Designing a nanobody against a DUF721 domain-containing protein

The target is a DUF721 domain-containing protein from Comamonadaceae: MEAPYLAHFAERIGISNSLRIAIDDVLPIGIRAYVKAGPWDEGNWCLLAENNSVAAKLRQLQPTLEAHLRTKGWDIKSTRIKVVKTDNA

The starting nanobody, numbered sequentially along its chain: QVQLQESGGGLVQPGGSLRLSCAASGSTSSILIMGWYRQVPGKERELVATIQDNGRTNFADSARGRFTISRGNAKNTVYLQMNNLKPEDTAVYYCWSISRSRLTERTWGQGTQVTVSS

Co-folded model of the target and the binder:
Amino acid sequence: MEAPYLAHFAERIGISNSLRIAIDDVLPIGIRAYVKAGPWDEGNWCLLAENNSVAAKLRQLQPTLEAHLRTKGWDIKSTRIKVVKTDNA
Amino acid sequence: QVQLQESGGGLVQPGGSLRLSCAASGSTSSILIMGWYRQVPGKERELVATIQDNGRTNFADSARGRFTISRGNAKNTVYLQMNNLKPEDTAVYYCWSISRSRLTERTWGQGTQVTVSS
Repeated sequence: MEAPYLAHFAERIGISNSLRIAIDDVLPIGIRAYVKAGPWDEGNWCLLAENNSVAAKLRQLQPTLEAHLRTKGWDIKSTRIKVVKTDNA
Repeated sequence: QVQLQESGGGLVQPGGSLRLSCAASGSTSSILIMGWYRQVPGKERELVATIQDNGRTNFADSARGRFTISRGNAKNTVYLQMNNLKPEDTAVYYCWSISRSRLTERTWGQGTQVTVSS
């Protein structure tokens, strides 16, 4: 593979979806529906929060989420939180 | 720590079918995604199909509708069924995997030649 960053979206999406599943049991049940898998890139994983309140809770949880993933054997470098508002109306 | 072994390549006439197999050994419980790339000489490797540990599959446009990907009983073997083969499908086909413990790296098999020619 001469250009590894030309890896396809399907691989990155697959990794991100699996990471979202892996953290489900450490997310408070009240926010699970508002946390979505976001982009994964070279060990950096983005979590999508549907509003600022969920994002604030996620930021408080980041050390716990990262430790949980590493304890389960996941090779991640970092996580970040992005607010992506969904159209509820 | 995962080893991949392909089989099933060969020469086939246009319109024919082949089934490729990829057997994984070693630390297979950490495998997250398996699949197939192919490479035509002088070109970059291109994705053909993937299968995740939860069974979800994806296909490149060139493969959709003609190829299927499946997993064996032990989930350590992946099959690529290739139907209605065309000369453009001629390539070396590589099995690959991604493990959760090394998400930024792929493990590759040695490749198996598929030649579609009359």

All structures and effects on binding described here are computed predictions, not measurements.

1. The starting design is the first template, the design against which substitutions are judged. I98Y and S101G alter its CDR3, where Ile98 rests against target Glu11 and Ile15, and Ser101 grazes target Gly73 and Asp75. The variant underperforms in silico and has no reliable pose. Tyrosine may crowd the target's helix, or glycine may loosen the binder's loop. The template stays.

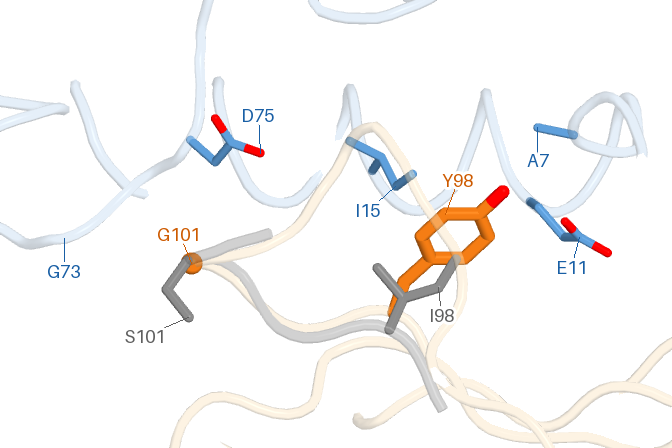
I98Y and S101G near target Glu11, Ile15, Gly73 and Asp75, with old side chains gray, new ones orange and target residues blue. These views use one predicted model apiece and draw its polar contacts as dashes; some don't hold up in repeat predictions, and the text doesn't count them.

2. Q52F puts an aromatic ring in CDR2, where Gln52 lies against target Gly14, while S101P stiffens CDR3 at the lightly contacting Ser101. Predicted binding is weaker, and both are dropped. Without a dependable model of the complex, the effects of the ring and the proline cannot be separated.

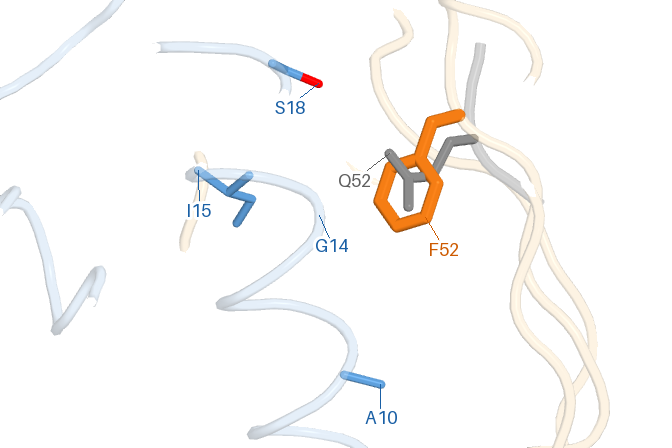
Q52F beside target Ala10, Gly14, Ile15 and Ser18.

3. I98R and T104R add positive charges to CDR3. Ile98 contacts target Glu11 and Ile15, and Thr104 contacts target Trp40 and Glu42. The result is about level by the score, so the template stays. Arg98 forms a salt bridge with Glu11 but leaves Ile15. Arg104 leaves Trp40, gains a salt bridge and a backbone hydrogen bond with target Asp75, and comes close to the like charge of target Lys77. Binder Tyr37 also loses its hydrogen bond to Glu11. These gains and losses plausibly cancel.

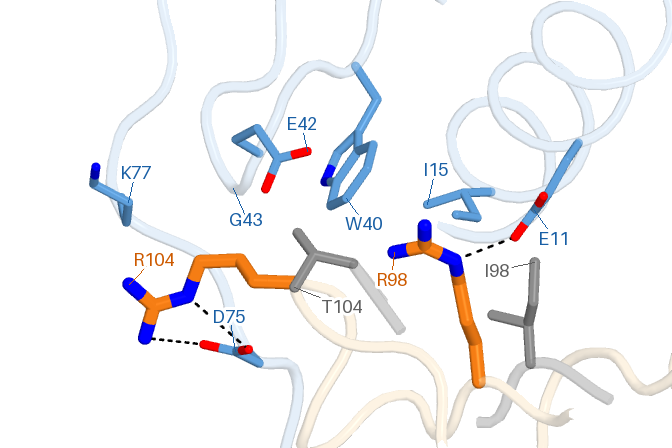
T104R and I98R with target Glu11, Ile15, Trp40, Glu42, Asp75 and Lys77.

4. I33M changes a CDR1 residue that leans on target Glu11, and T104P replaces the threonine against target Trp40 and Glu42. This pair is far inferior by the score and is discarded. No trustworthy pose emerges. Proline removes a backbone NH and could distort CDR3, though the longer methionine may also contribute.

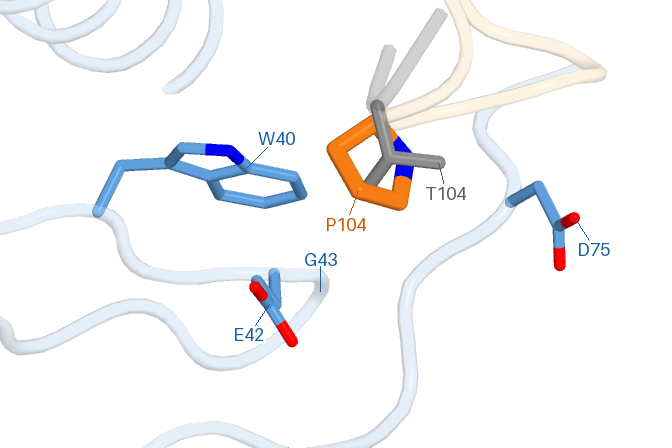
T104P near target Trp40, Glu42, Gly43 and Asp75.

5. I98R returns, now with T104G, changing the binder's contacts with target Glu11 and Ile15 and with target Trp40 and Glu42. The variant underperforms in silico, its placement is uncertain, and it is set aside. It differs from step 3 only at position 104, suggesting that, alongside Arg98, arginine supplies contacts or loop stability that glycine cannot.

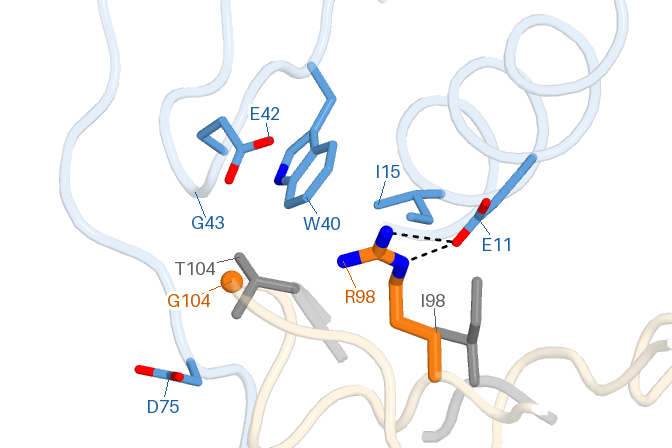
I98R and T104G with target Glu11, Ile15, Trp40 and Glu42.

6. S101P is paired with T104S. Binder Ser101 skims target Gly73 and Asp75, while Thr104 sits against target Trp40 and Glu42. Predicted binding is much weaker, with no settled pose, and neither is kept. Serine retains threonine's hydroxyl but lacks its methyl group, so reduced packing may add to strain from the proline.

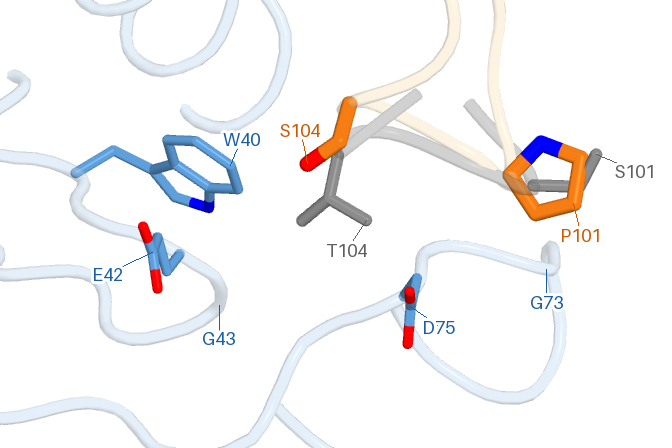
T104S and S101P near target Trp40, Glu42, Gly73 and Asp75.

7. R102L and R106S remove arginines from CDR3. Arg102 only brushes target Asp75, whereas Arg106 makes a salt bridge with target Glu11. The variant underperforms badly in silico and cannot be placed reliably. Losing the salt bridge is the likelier cause, although both changes withdraw positive charge from near acidic residues. Both arginines stay.

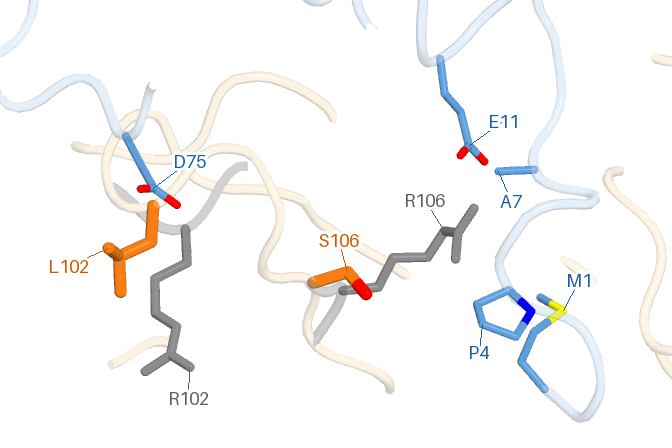
R106S and R102L overlaid on the template's pose, with target Ala7, Glu11 and Asp75.

8. R56V changes a CDR2 residue in marginal contact with target Asn17. L103F changes a CDR3 leucine that nestles among target Ile15, Trp40, Trp74 and Asp75 and makes a backbone hydrogen bond to Asp75. By the score the pair is far inferior, and it is rejected. The pose is unresolved, but a rigid ring may fit this largely hydrophobic site less well than leucine.

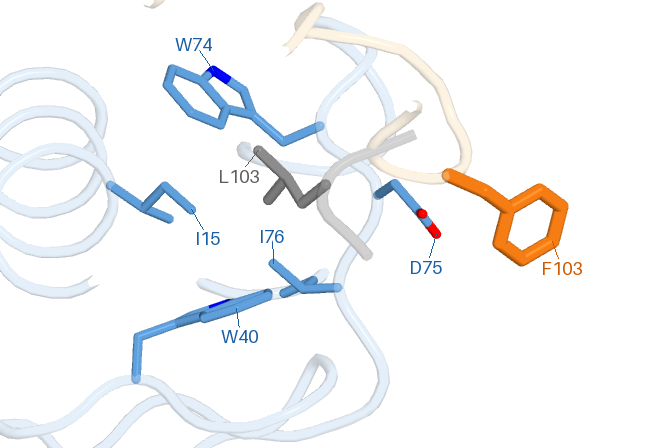
L103F overlaid on the template's pose, among target Ile15, Trp40, Trp74 and Asp75.

9. S101P and T104G again alter the binder serine near target Gly73 and Asp75 and the threonine on target Trp40 and Glu42. Predicted binding is weaker and the pose uncertain, so the template stands. Pro101 has now accompanied losses with different partners, which casts suspicion on it without isolating its effect.

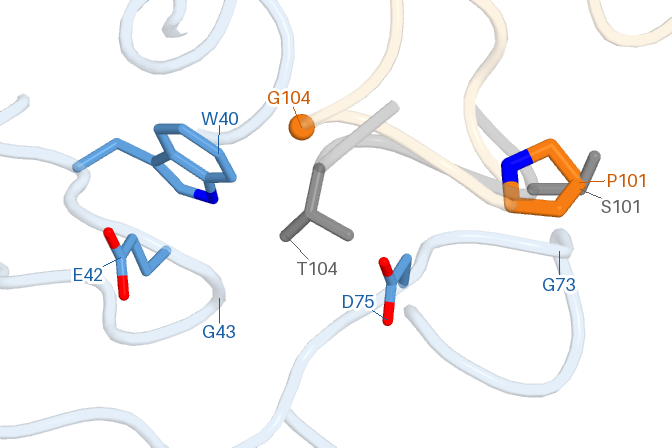
T104G and S101P beside target Trp40, Glu42, Gly73 and Asp75.

10. R100S and L103M change CDR3 residues that both hydrogen-bond to target Asp75 through their backbones. Arg100 also lies on target Trp74, and Leu103 sits between target Ile15, Trp40 and Trp74. The variant is far inferior by the score, lacks a credible pose and is dropped. Serine is probably too short to cover Trp74, and flexible methionine may not reproduce leucine's branched shape.

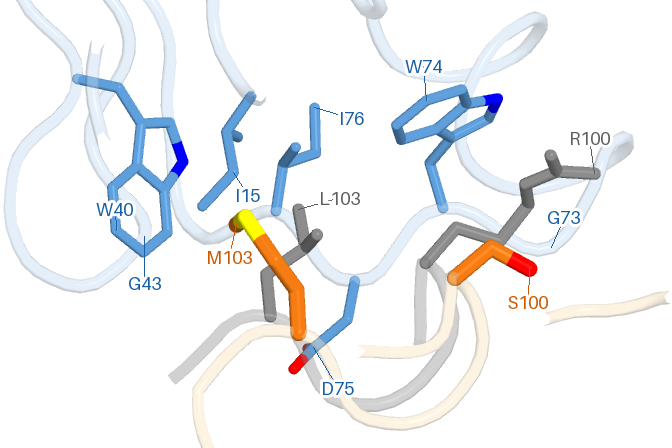
L103M and R100S overlaid on the template's pose, with target Ile15, Trp40, Trp74 and Asp75.

11. W96Y and R100K are conservative CDR3 substitutions. Trp96 presses against target Glu11, while Arg100 lies on target Trp74 and pairs its backbone with that of target Asp75. The variant outperforms the template in silico and replaces it. Tyr96 keeps the packing and adds a hydrogen bond to Glu11, for which its hydroxyl is well suited. Lys100 keeps arginine's contacts, reaches target Gly73 and hydrogen-bonds to the backbone of target Lys72. Framework Leu47 also gains contact with target Ala7. Either new hydrogen bond could underlie the gain.

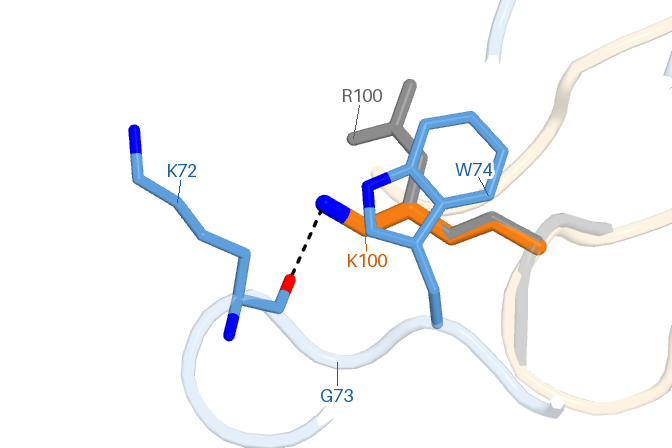
R100K with target Lys72, Gly73 and Trp74.

12. N58T shortens a CDR2 residue resting on target Ala10, and Y96W restores tryptophan where Tyr96 hydrogen-bonds to target Glu11. Predicted binding is much weaker, and the template is retained. Trp96 still touches Glu11 but makes no hydrogen bond, and Thr58 scarcely reaches Ala10. A new contact between binder Tyr37 and target Ala7 apparently does not offset these losses.

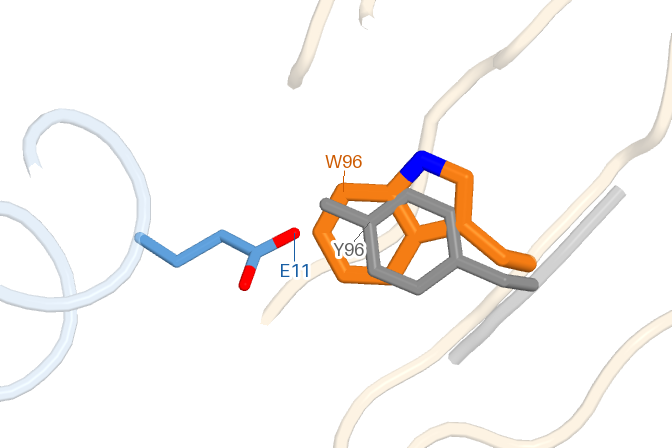
Y96W next to target Glu11.

13. D53L and R56K change CDR2, where Asp53 and Arg56 only graze target Ser18 and Asn17, respectively. The variant performs about the same in silico and is not adopted. Leu53 has no consistent contact, and Lys56 stays marginal at Asn17. These positions probably lie too far toward the rim to matter much.

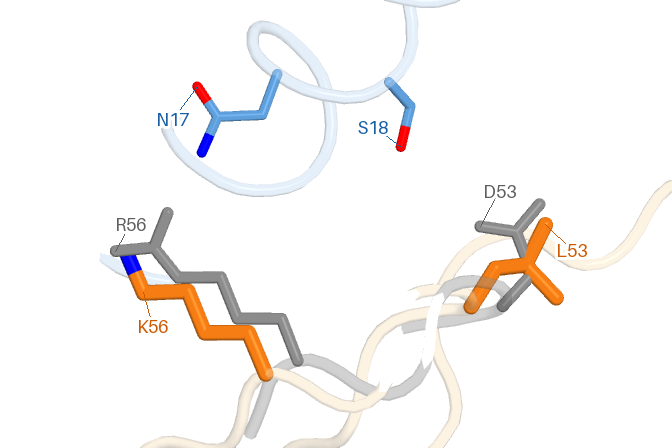
R56K and D53L near target Asn17 and Ser18.

14. N58Q lengthens the binder side chain on target Ala10, while I98G removes one that now contacts target Glu11. The pair underperforms by a wide margin in silico and is discarded. With no reliable pose, the cause is open: glycine could leave a gap and loosen CDR3, or glutamine could fit poorly against the helix.

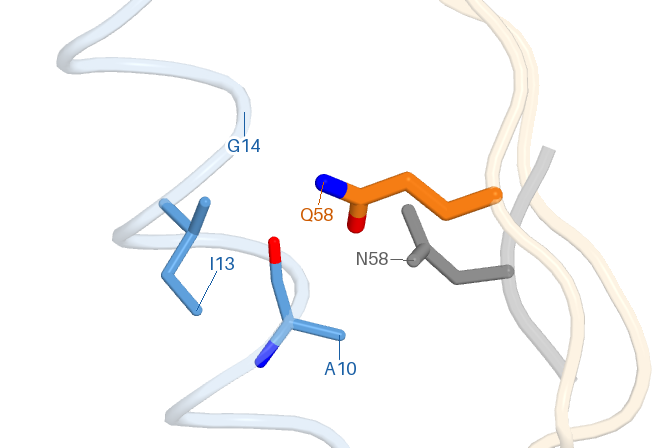
N58Q beside target Ala10, Ile13 and Gly14.

15. L103Y and T104N alter neighbors in CDR3. Leu103 occupies the site lined by target Ile15, Trp40 and Trp74, and Thr104 now touches target Glu42. Predicted binding is much weaker, no convincing pose is found, and the template stays. Every replacement of Leu103 has come with a large loss, suggesting a shape-selective site, although a second substitution was always present.

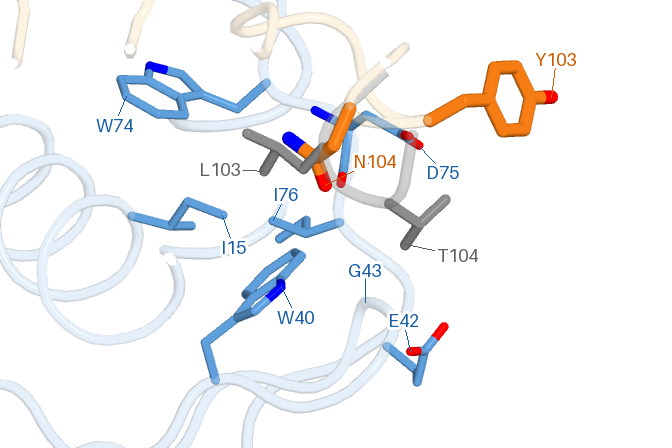
L103Y and T104N overlaid on the template's pose, with target Ile15, Trp40, Glu42 and Trp74.

16. L32I moves the branch point of a CDR1 side chain that contacts target Ile15, Ser18 and Trp74. S101G trims the serine near target Gly73 and Asp75. Superior by the score, this variant becomes the template. Ile32 keeps Ile15 and Trp74 but loses Ser18, and Gly101 remains peripheral, so the contacts do not explain the gain. Glycine may ease the CDR3 turn; if so, the loss in step 1 more likely reflects Tyr98 or the earlier template.

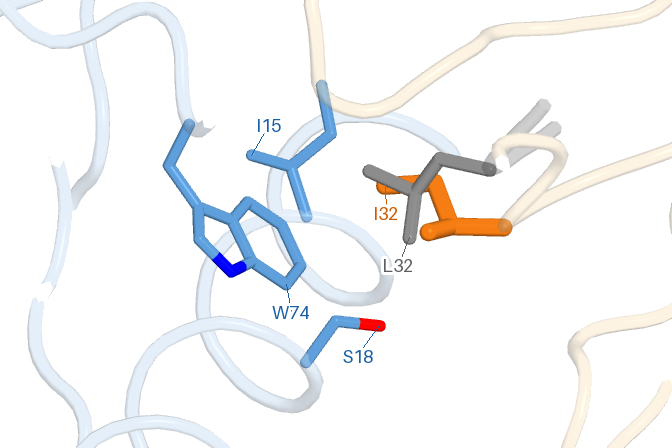
L32I with target Ile15, Ser18 and Trp74.

17. Y96W is combined with E105R. Binder Tyr96 hydrogen-bonds to target Glu11, while Glu105 has no lasting contact with the target. The variant is far inferior by the score, has no dependable pose and is not kept. As in step 12, removing the hydroxyl accompanies a large loss, supporting a role for that hydrogen bond, though the charge reversal may also matter.

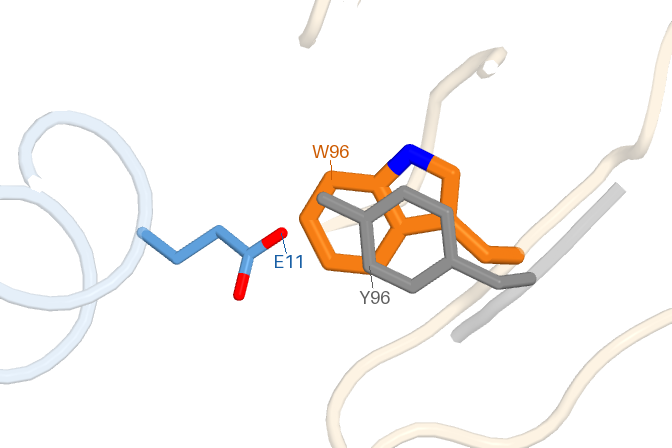
Y96W beside target Glu11.

18. I33A shrinks a CDR1 residue touching target Glu11 and Gly14, and Q52W enlarges the CDR2 residue on Gly14. Predicted binding is stronger, and both are carried forward. Ala33 withdraws from the target, while Trp52 spreads across Glu11, Gly14 and Ile15. Binder Asn54 gains target Ile21, and binder Ile32 loses Ile15. Having no side chain, Gly14 offers a flat spot for a ring, and Ala33 may make room for it. Phe52 in step 2 had to contend with both Ile33 and Pro101, which may explain the contrast.

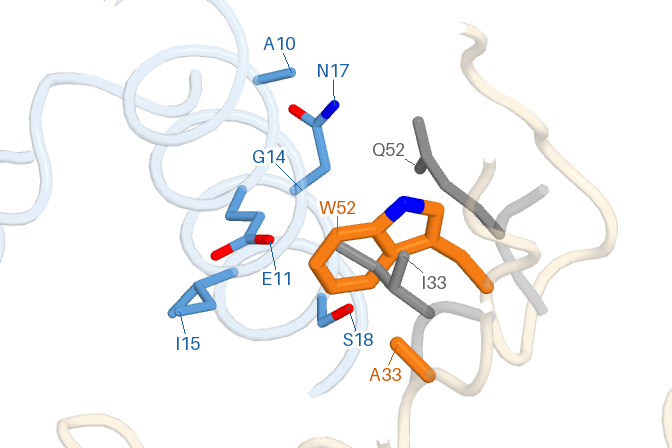
Q52W and I33A with target Ala10, Glu11, Gly14, Ile15 and Ser18.

The best design carries L32I, I33A, Q52W, W96Y, R100K and S101G. It far outperforms the starting nanobody in silico, and its interface is predicted with confidence.

Final sequence: QVQLQESGGGLVQPGGSLRLSCAASGSTSSIIAMGWYRQVPGKERELVATIWDNGRTNFADSARGRFTISRGNAKNTVYLQMNNLKPEDTAVYYCYSISKGRLTERTWGQGTQVTVSS

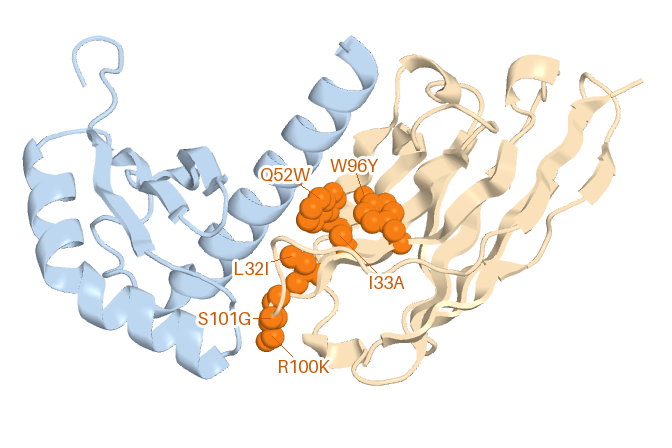
The final complex, with the target pale blue, the binder pale orange and the side chains that differ from the start as orange spheres.

On the target's helix, the predictions favor surrounding Glu11 with polar partners: hydrogen bonds from binder Tyr37 and Tyr96, and a salt bridge from Arg106. They also favor a broad ring, Trp52, over target Gly14 and Ile15, together with a small residue at binder position 33.

At the target's loop from Gly73 to Asp75, they favor backbone hydrogen bonds to Asp75 from binder positions 100 and 103, with Lys100 lying along Trp74 and Ile32 also touching that ring. Binder position 103 appears to need leucine for the hydrophobic site formed by target Ile15, Trp40 and Trp74. Thr104 suits the neighboring Trp40 and Glu42, and glycine is accommodated at binder position 101.

The predictions argue against proline at binder positions 101 and 104, glycine at 98 or 104, replacing Leu103, shortening 100 or 106 to serine, and returning 96 to tryptophan. Because the substitutions came in pairs, these warnings are inferences. Extra salt bridges brought no predicted gain when they came at the expense of existing packing and hydrogen bonding.